# Nanobody variants against a heavy metal RND transporter

The target was a heavy metal RND transporter from Hyphomicrobiales, possibly a single domain of it: MPVVTLSARRLSFSLAATALLVTAGVARADIKDYELQLVKAEVNSGDTVVAVRIVNKKTGAPVPDAVVFSKRLDMAPDNMASMVAPLEPAPAAEAGVYGFKTNISHPGRWQLSVAAKLQGETGTLQGRFVVKAVP

The starting nanobody, numbered sequentially rather than by an antibody scheme, was: QVQLQESGGGLVQAGGSLRLSCAASGRTFGIESLAWFRQTPGKEREFVAAIFWWDGGTLYADSVKGRLTISRGNAKNTVSLQMNVLKPDDTAVYYCAALALVGGQSVYYWGQGTQVTVSS

Predicted complex (target, then binder):
């Protein structure tokens, strides 16, 4: 599950929380001034868009130039982790929003996992979110 | 130019609650979020909370998470900051701020501030 990597430029501040019993990862940012957020916790089944936002907690400003280098959408929360939906980048609706076109085959609980690198920072911003797909 | 008007500041006992309100008017096109900052004498202005206009997402500084809640107000282009379990350390001038993207950069426009004083 999620960990950190980076370009060498400067030390990042990291936050860790007690997390994850189902193992090998937590929704933590090793770049502790930033936050990864789920934009929409409930979406329709079928063709839809899932998205995350990256923001700076010290300034309140969105981060528009991150690189999402890992992304996955699957039904692990409903014990169907092999049920994976495709993710294609979608045009940004707002600065700091990173959207992905997808096709969600089943209603239920889906897990969106993302990892991103931020310009000018070492480390990796990672998150896992439950997205509810409705019929 | 956008104009921001805060209200709801005042004196409150420690452990009490207070609700701040901010209305944005004038040139509101291009506003991406409304936010609250606070400042005590001798310190830099500190980010408190923001709500993003497009999708209603919220962001909180770590120091206030769980005690303060930002939400949209009923009126267009308004936000509220519900402040619970107030501590003397929350004493500050609270500024409403509007974030706009200007020439690819985030720029804040500021209100005049409202004083919140938390007595022991």

All structures and outcomes here come from computed predictions, not from measurements of binding.

## The CDR2 and CDR3 contacts

The change p.Phe52Tyr in CDR2 left the modelled interface about as good as before, so the starting design remained the current lead. Both rings lay against target Arg53 and Val55, and tyrosine added a hydrogen bond to the backbone of target Gly60. Binder Leu99 gained contact with target Pro62, while binder Leu59 lost contact with Gly60. An extra hydrogen bond need not bring a net gain.

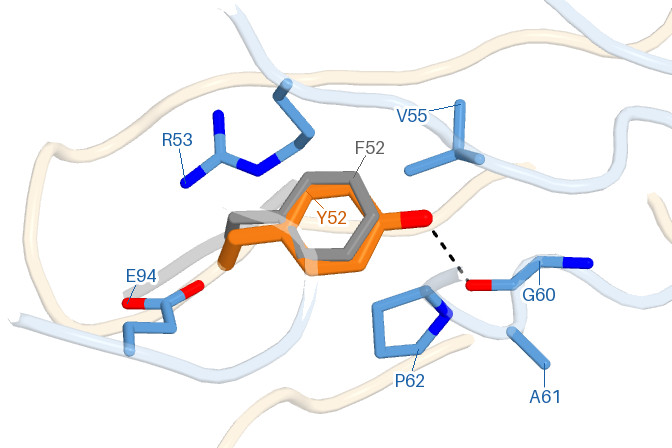
The p.Phe52Tyr change, with the old side chain gray, the new one orange, and target residues including Arg53, Val55 and Gly60 blue. The close-ups each come from a single predicted structure, whose polar contacts are dashed; the discussion ignores those that don't recur across predictions.

With p.Leu99Phe in CDR3, the modelled interface deteriorated sharply. Leucine had only grazed target Gly60, Ala61 and Pro62, yet the variant could not be placed reliably on the target. The larger, stiffer ring may not have fitted beside this loop.

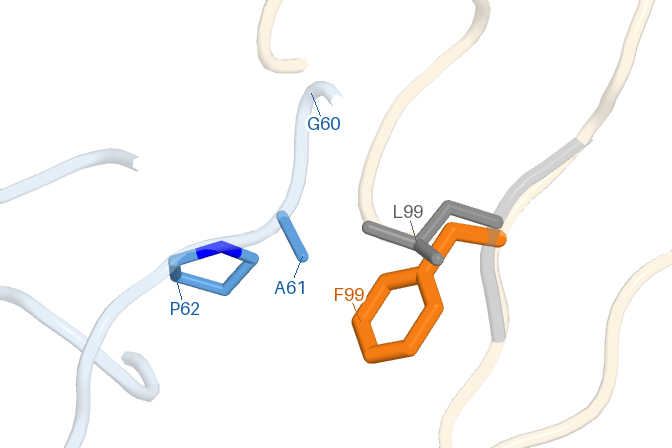
The p.Leu99Phe variant laid onto the earlier pose, beside target Gly60, Ala61 and Pro62.

Pairing p.Trp53Ser in CDR2 with p.Ser106Pro in CDR3 was predicted to strengthen binding, and this variant became the current lead. Neither residue at binder position 53 made steady contact with the target. Pro106 settled against target Ala61, which serine had only brushed. That nonpolar contact may have helped, although the two changes were not separated.

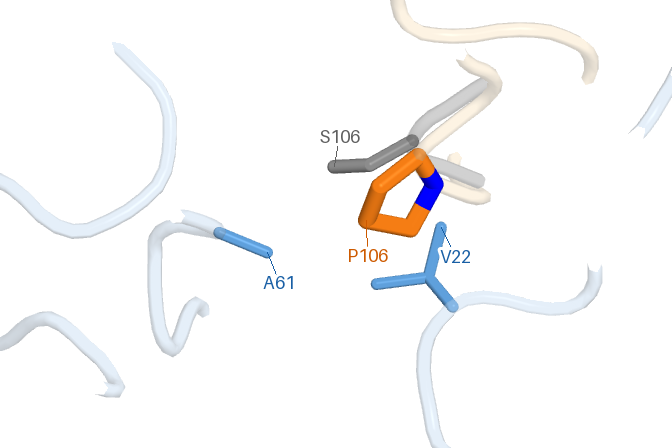
The p.Ser106Pro change near target Val22 and Ala61, with the old binder laid onto the new pose.

Together, p.Thr58Ser in CDR2 and p.Leu101Asp in CDR3 were predicted to weaken binding greatly. Binder Thr58 had formed a backbone hydrogen bond to target Gln37, and binder Leu101 had rested on target Ala95; the variant had no dependable pose. A charge beside alanine could be costly, as could losing threonine's strand-favoring branch, but neither effect was isolated.

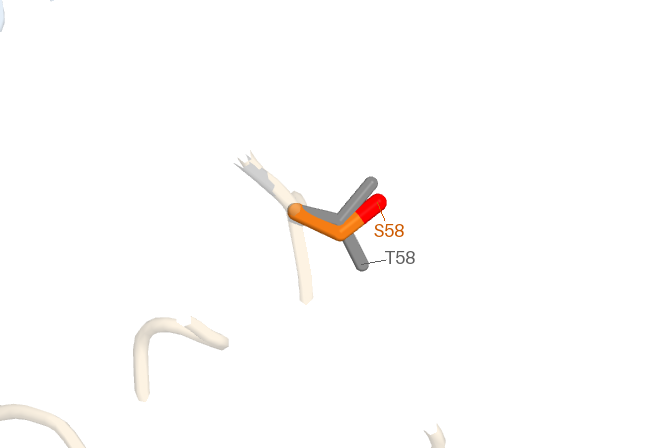
The p.Thr58Ser variant laid onto the earlier pose, with no target residue close enough to draw.

The modelled interface deteriorated severely with p.Tyr108Ser in CDR3. Tyrosine had hydrogen-bonded to the backbone of target Thr59 and Gly60, whereas the serine variant found no convincing placement. Serine also carries a hydroxyl, but probably lacked the ring's reach and bulk.

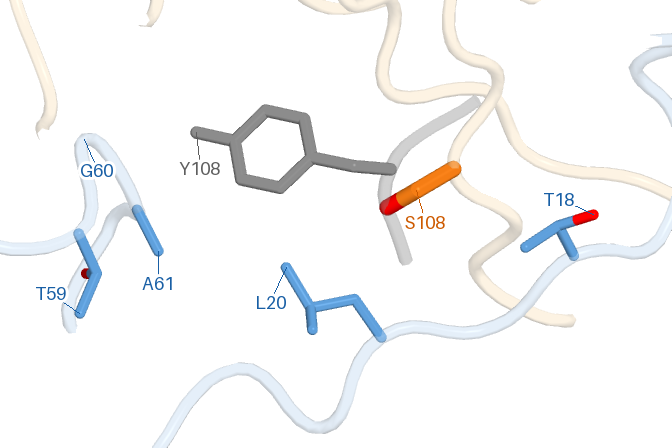
The p.Tyr108Ser variant laid onto the earlier pose, near target Thr59, Gly60 and Ala61.

Introducing p.Pro106Leu improved the modelled interface and gave a new current lead. The residue's contact moved from target Ala61 to target Pro62. Leucine's longer, more flexible hydrocarbon chain plausibly suited this nonpolar stretch better than proline's compact ring.

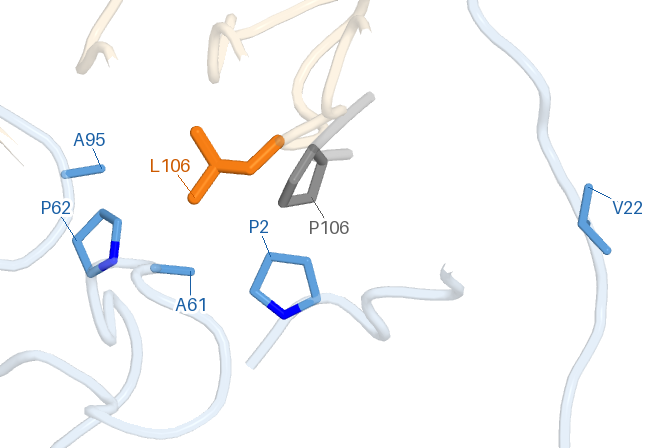
The p.Pro106Leu change near target Ala61, Pro62 and Ala95.

Combining p.Leu106Ser with p.Tyr108Ile was predicted to weaken binding drastically. Binder Leu106 had leaned on target Pro62, and binder Tyr108 had hydrogen-bonded to the backbone of target Thr59. No trustworthy pose emerged without them. Serine offers little nonpolar surface and isoleucine's side chain cannot hydrogen-bond, so either change could have contributed.

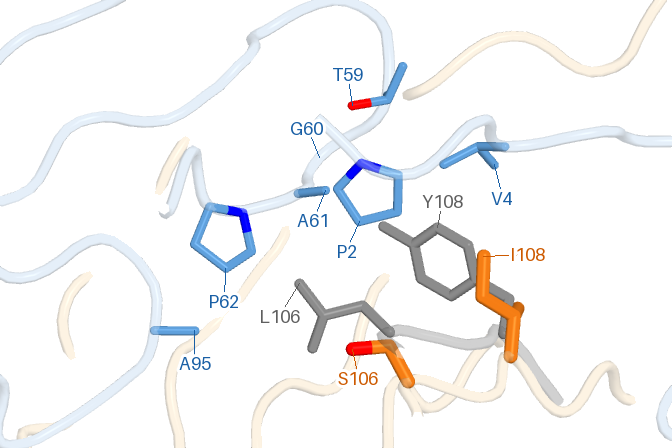
The p.Leu106Ser and p.Tyr108Ile variant laid onto the earlier pose, near target Thr59, Gly60, Ala61 and Pro62.

After p.Leu99Val, the modelled interface deteriorated markedly. Leucine had by now been packed against target Ala61 and Pro62, but the shorter valine scarcely reached Ala61. The pose shifted, separating binder Phe47 from target Thr59 and binder Leu106 from target Pro62. Since both a larger and a smaller residue fared badly, position 99 appeared to need a close fit.

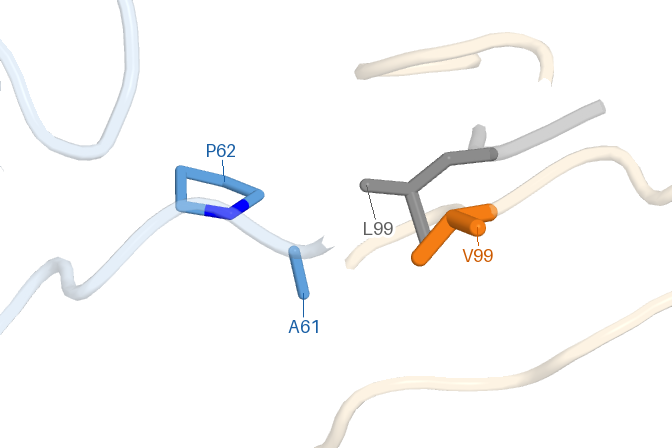
The p.Leu99Val change beside target Ala61 and Pro62.

## Around the target's Ala93–Ala95 and Thr59–Pro62 loops

The CDR2 change p.Trp54Leu was predicted to strengthen binding and was carried forward. Leucine kept tryptophan's contacts with target Val39, Ala93, Glu94 and Val97, and added a backbone hydrogen bond to Glu94. In the shifted pose, binder Glu32 met Glu94 and hydrogen-bonded to the backbone of target Ala95. Binder Leu106 also reached Ala95, while binder Leu99 left target Ala61. The smaller side chain may have let the nanobody sit closer to this largely nonpolar patch.

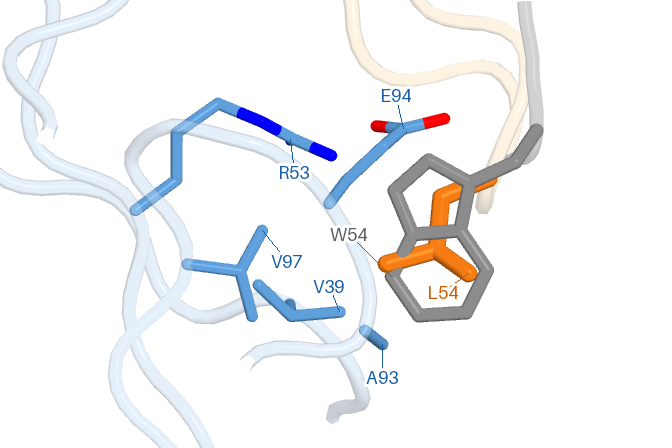
The p.Trp54Leu change among target Val39, Ala93, Glu94 and Val97.

With p.Glu32Ser in CDR1 and p.Tyr108His in CDR3, the modelled interface improved, making this variant the current lead. The pose moved again. Binder Glu32 had put a negative charge near target Glu94; serine kept the contact without that charge, though it lost the hydrogen bond to target Ala95. Binder Tyr108 had by then only skimmed target Thr59, Gly60 and Ala61, and histidine made no steady contact. Relief of repulsion was a plausible explanation, but the pairing left the credit uncertain.

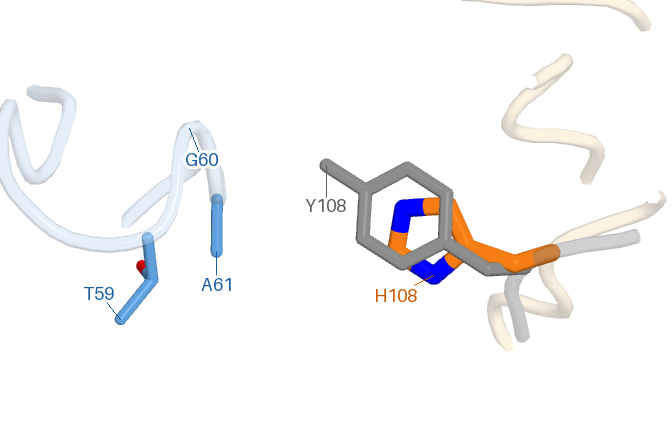
The p.Tyr108His change near target Thr59, Gly60 and Ala61.

## The target's Arg53 strand and neighboring loops

A variant joining p.Phe52Tyr to p.Leu101Val was predicted to weaken binding. Tyrosine again retained the contacts with target Arg53 and Val55 and bonded to the backbone of target Gly60. Valine lightly touched target Ala95, where Leu101 no longer had steady contact. As the pose shifted, binder Asp62 lost its salt bridge to target Lys57, and binder Leu106 left Ala95. Tyrosine's earlier neutral result cast suspicion on valine, although the background had since changed.

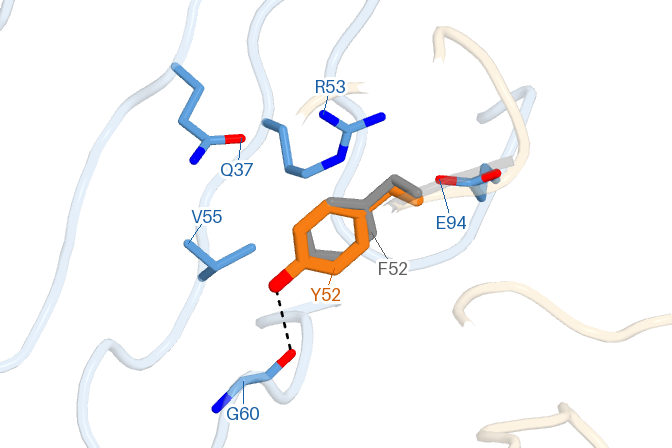
The p.Phe52Tyr change near target Arg53, Val55 and Gly60.

The charge reversal p.Asp55Lys in CDR2 made the modelled interface deteriorate steeply. Aspartate had touched target Val39 and formed a salt bridge with target Arg53, while the lysine variant yielded no reliable pose. The change probably turned attraction to arginine into repulsion.

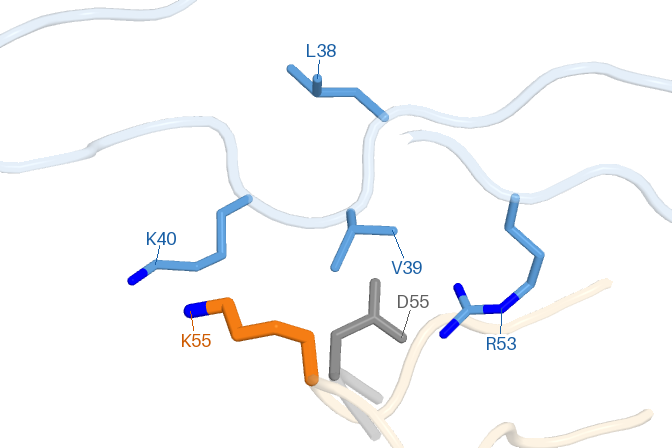
The p.Asp55Lys variant laid onto the earlier pose, near target Val39, Lys40 and Arg53.

The combination of p.Leu99Ile and p.Leu106Pro was predicted to weaken binding. Position 99 exchanged target Pro62 for Gly60 and Ala61, and position 106 exchanged target Ala95 for Ala61. The altered pose brought binder Phe37 and His108 to target Thr59, and binder Leu101 to Ala95. However, binder Ser32 lost its contact with target Glu94, binder Leu54 its hydrogen bond to that residue, and binder Leu59 its contact with Gly60. The new contacts apparently did not compensate.

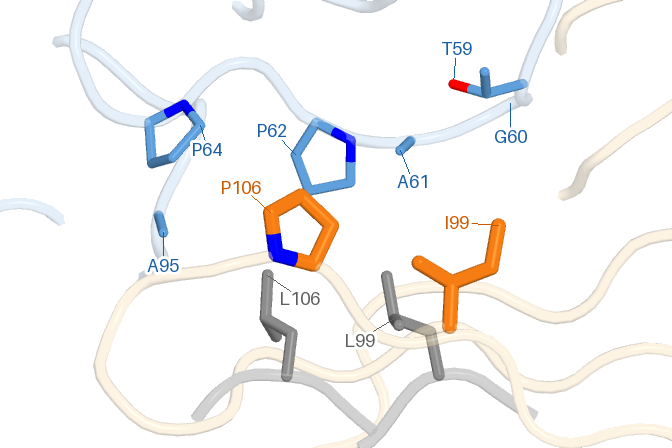
The p.Leu99Ile and p.Leu106Pro changes near target Gly60, Ala61, Pro62 and Ala95.

The modelled interface also deteriorated with p.Leu101Val plus p.Leu106Pro. Valine gained contact with target Ala95 as position 106 moved from there to target Ala61. The pose shifted, and binder Ser32, Leu54 and Leu59 lost the same interactions as in the preceding variant. This repetition pointed toward the shared proline, which had already proved inferior to leucine, without clearing valine.

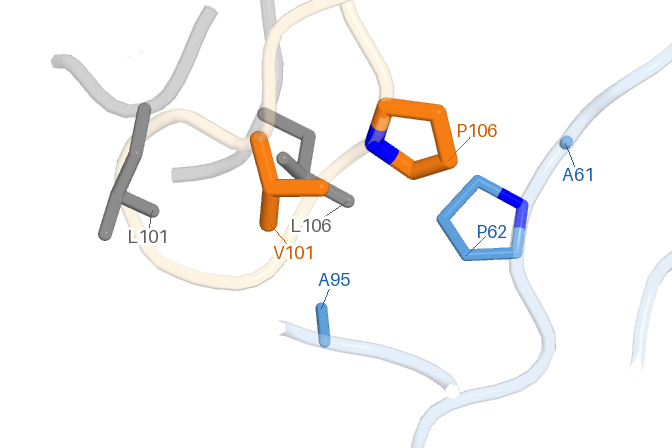
The p.Leu101Val and p.Leu106Pro changes near target Ala61, Pro62 and Ala95.

On its own, p.Thr58Tyr was predicted to weaken binding. The pose shifted, but the backbone hydrogen bond to target Gln37 survived, so the contacts did not explain the decline.

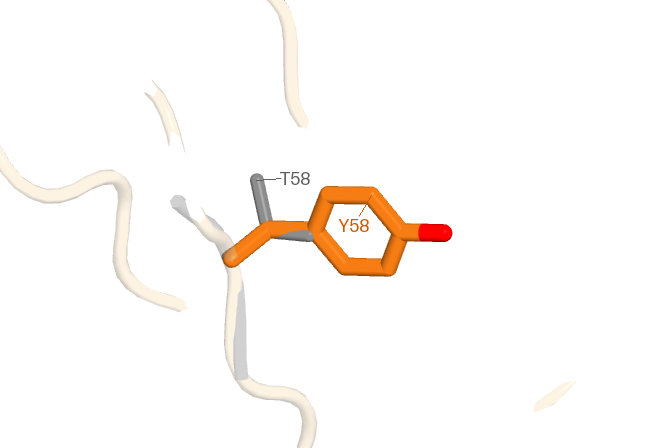
The p.Thr58Tyr change, with no target residue close enough to draw.

With p.Phe52Glu, the modelled interface deteriorated badly. Phenylalanine had covered target Arg53 and Val55, and the glutamate variant could not be positioned with confidence. Although glutamate could in principle pair with arginine, this site seemed to need the broad surface that phenylalanine and tyrosine both supplied.

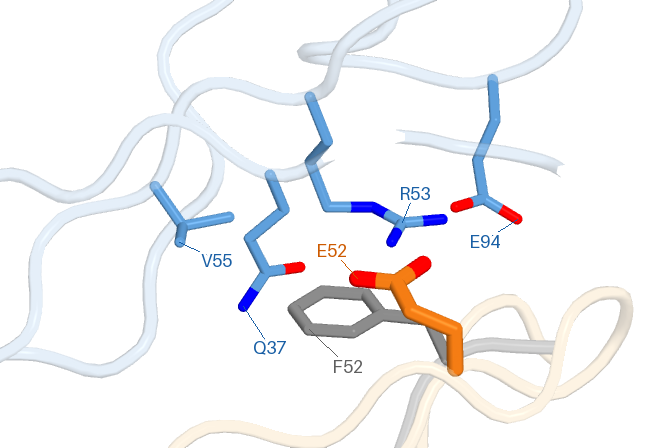
The p.Phe52Glu variant laid onto the earlier pose, near target Gln37, Arg53, Val55 and Glu94.

## The interface as a whole

The best design carried p.Glu32Ser, p.Trp53Ser, p.Trp54Leu, p.Ser106Leu (by way of proline) and p.Tyr108His. Its modelled interface was confidently placed and greatly improved over the start.

Its sequence was: QVQLQESGGGLVQAGGSLRLSCAASGRTFGISSLAWFRQTPGKEREFVAAIFSLDGGTLYADSVKGRLTISRGNAKNTVSLQMNVLKPDDTAVYYCAALALVGGQLVHYWGQGTQVTVSS

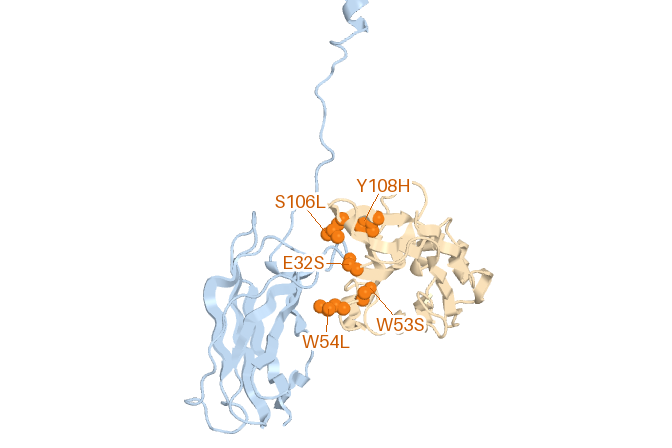
The whole final complex, with the target pale blue, the binder pale orange, and side chains that differ from the start as orange spheres.

The predictions favored an interface centered on CDR2: an aromatic ring at binder position 52 over target Arg53 and Val55, leucine at 54 against target Val39, Ala93, Glu94 and Val97, and aspartate at 55 paired with Arg53. Threonine was preferred at 58, whose backbone bonded to target Gln37. Binder Phe47, Leu59 and Asp62 held the region around target Lys57 to Gly60 through packing and a salt bridge, though they were never varied.

In CDR3, the predictions favored leucine at 99 against target Pro62 and at 106 against target Ala95. Less certainly, because the evidence came largely from paired changes, they favored a small neutral residue at 32 beside target Glu94, leucine at 101, and a ring such as histidine or tyrosine at 108. They argued against a positive charge at 55, an acid in place of the ring at 52, resizing Leu99, returning to proline at 106, and shrinking 108 to serine.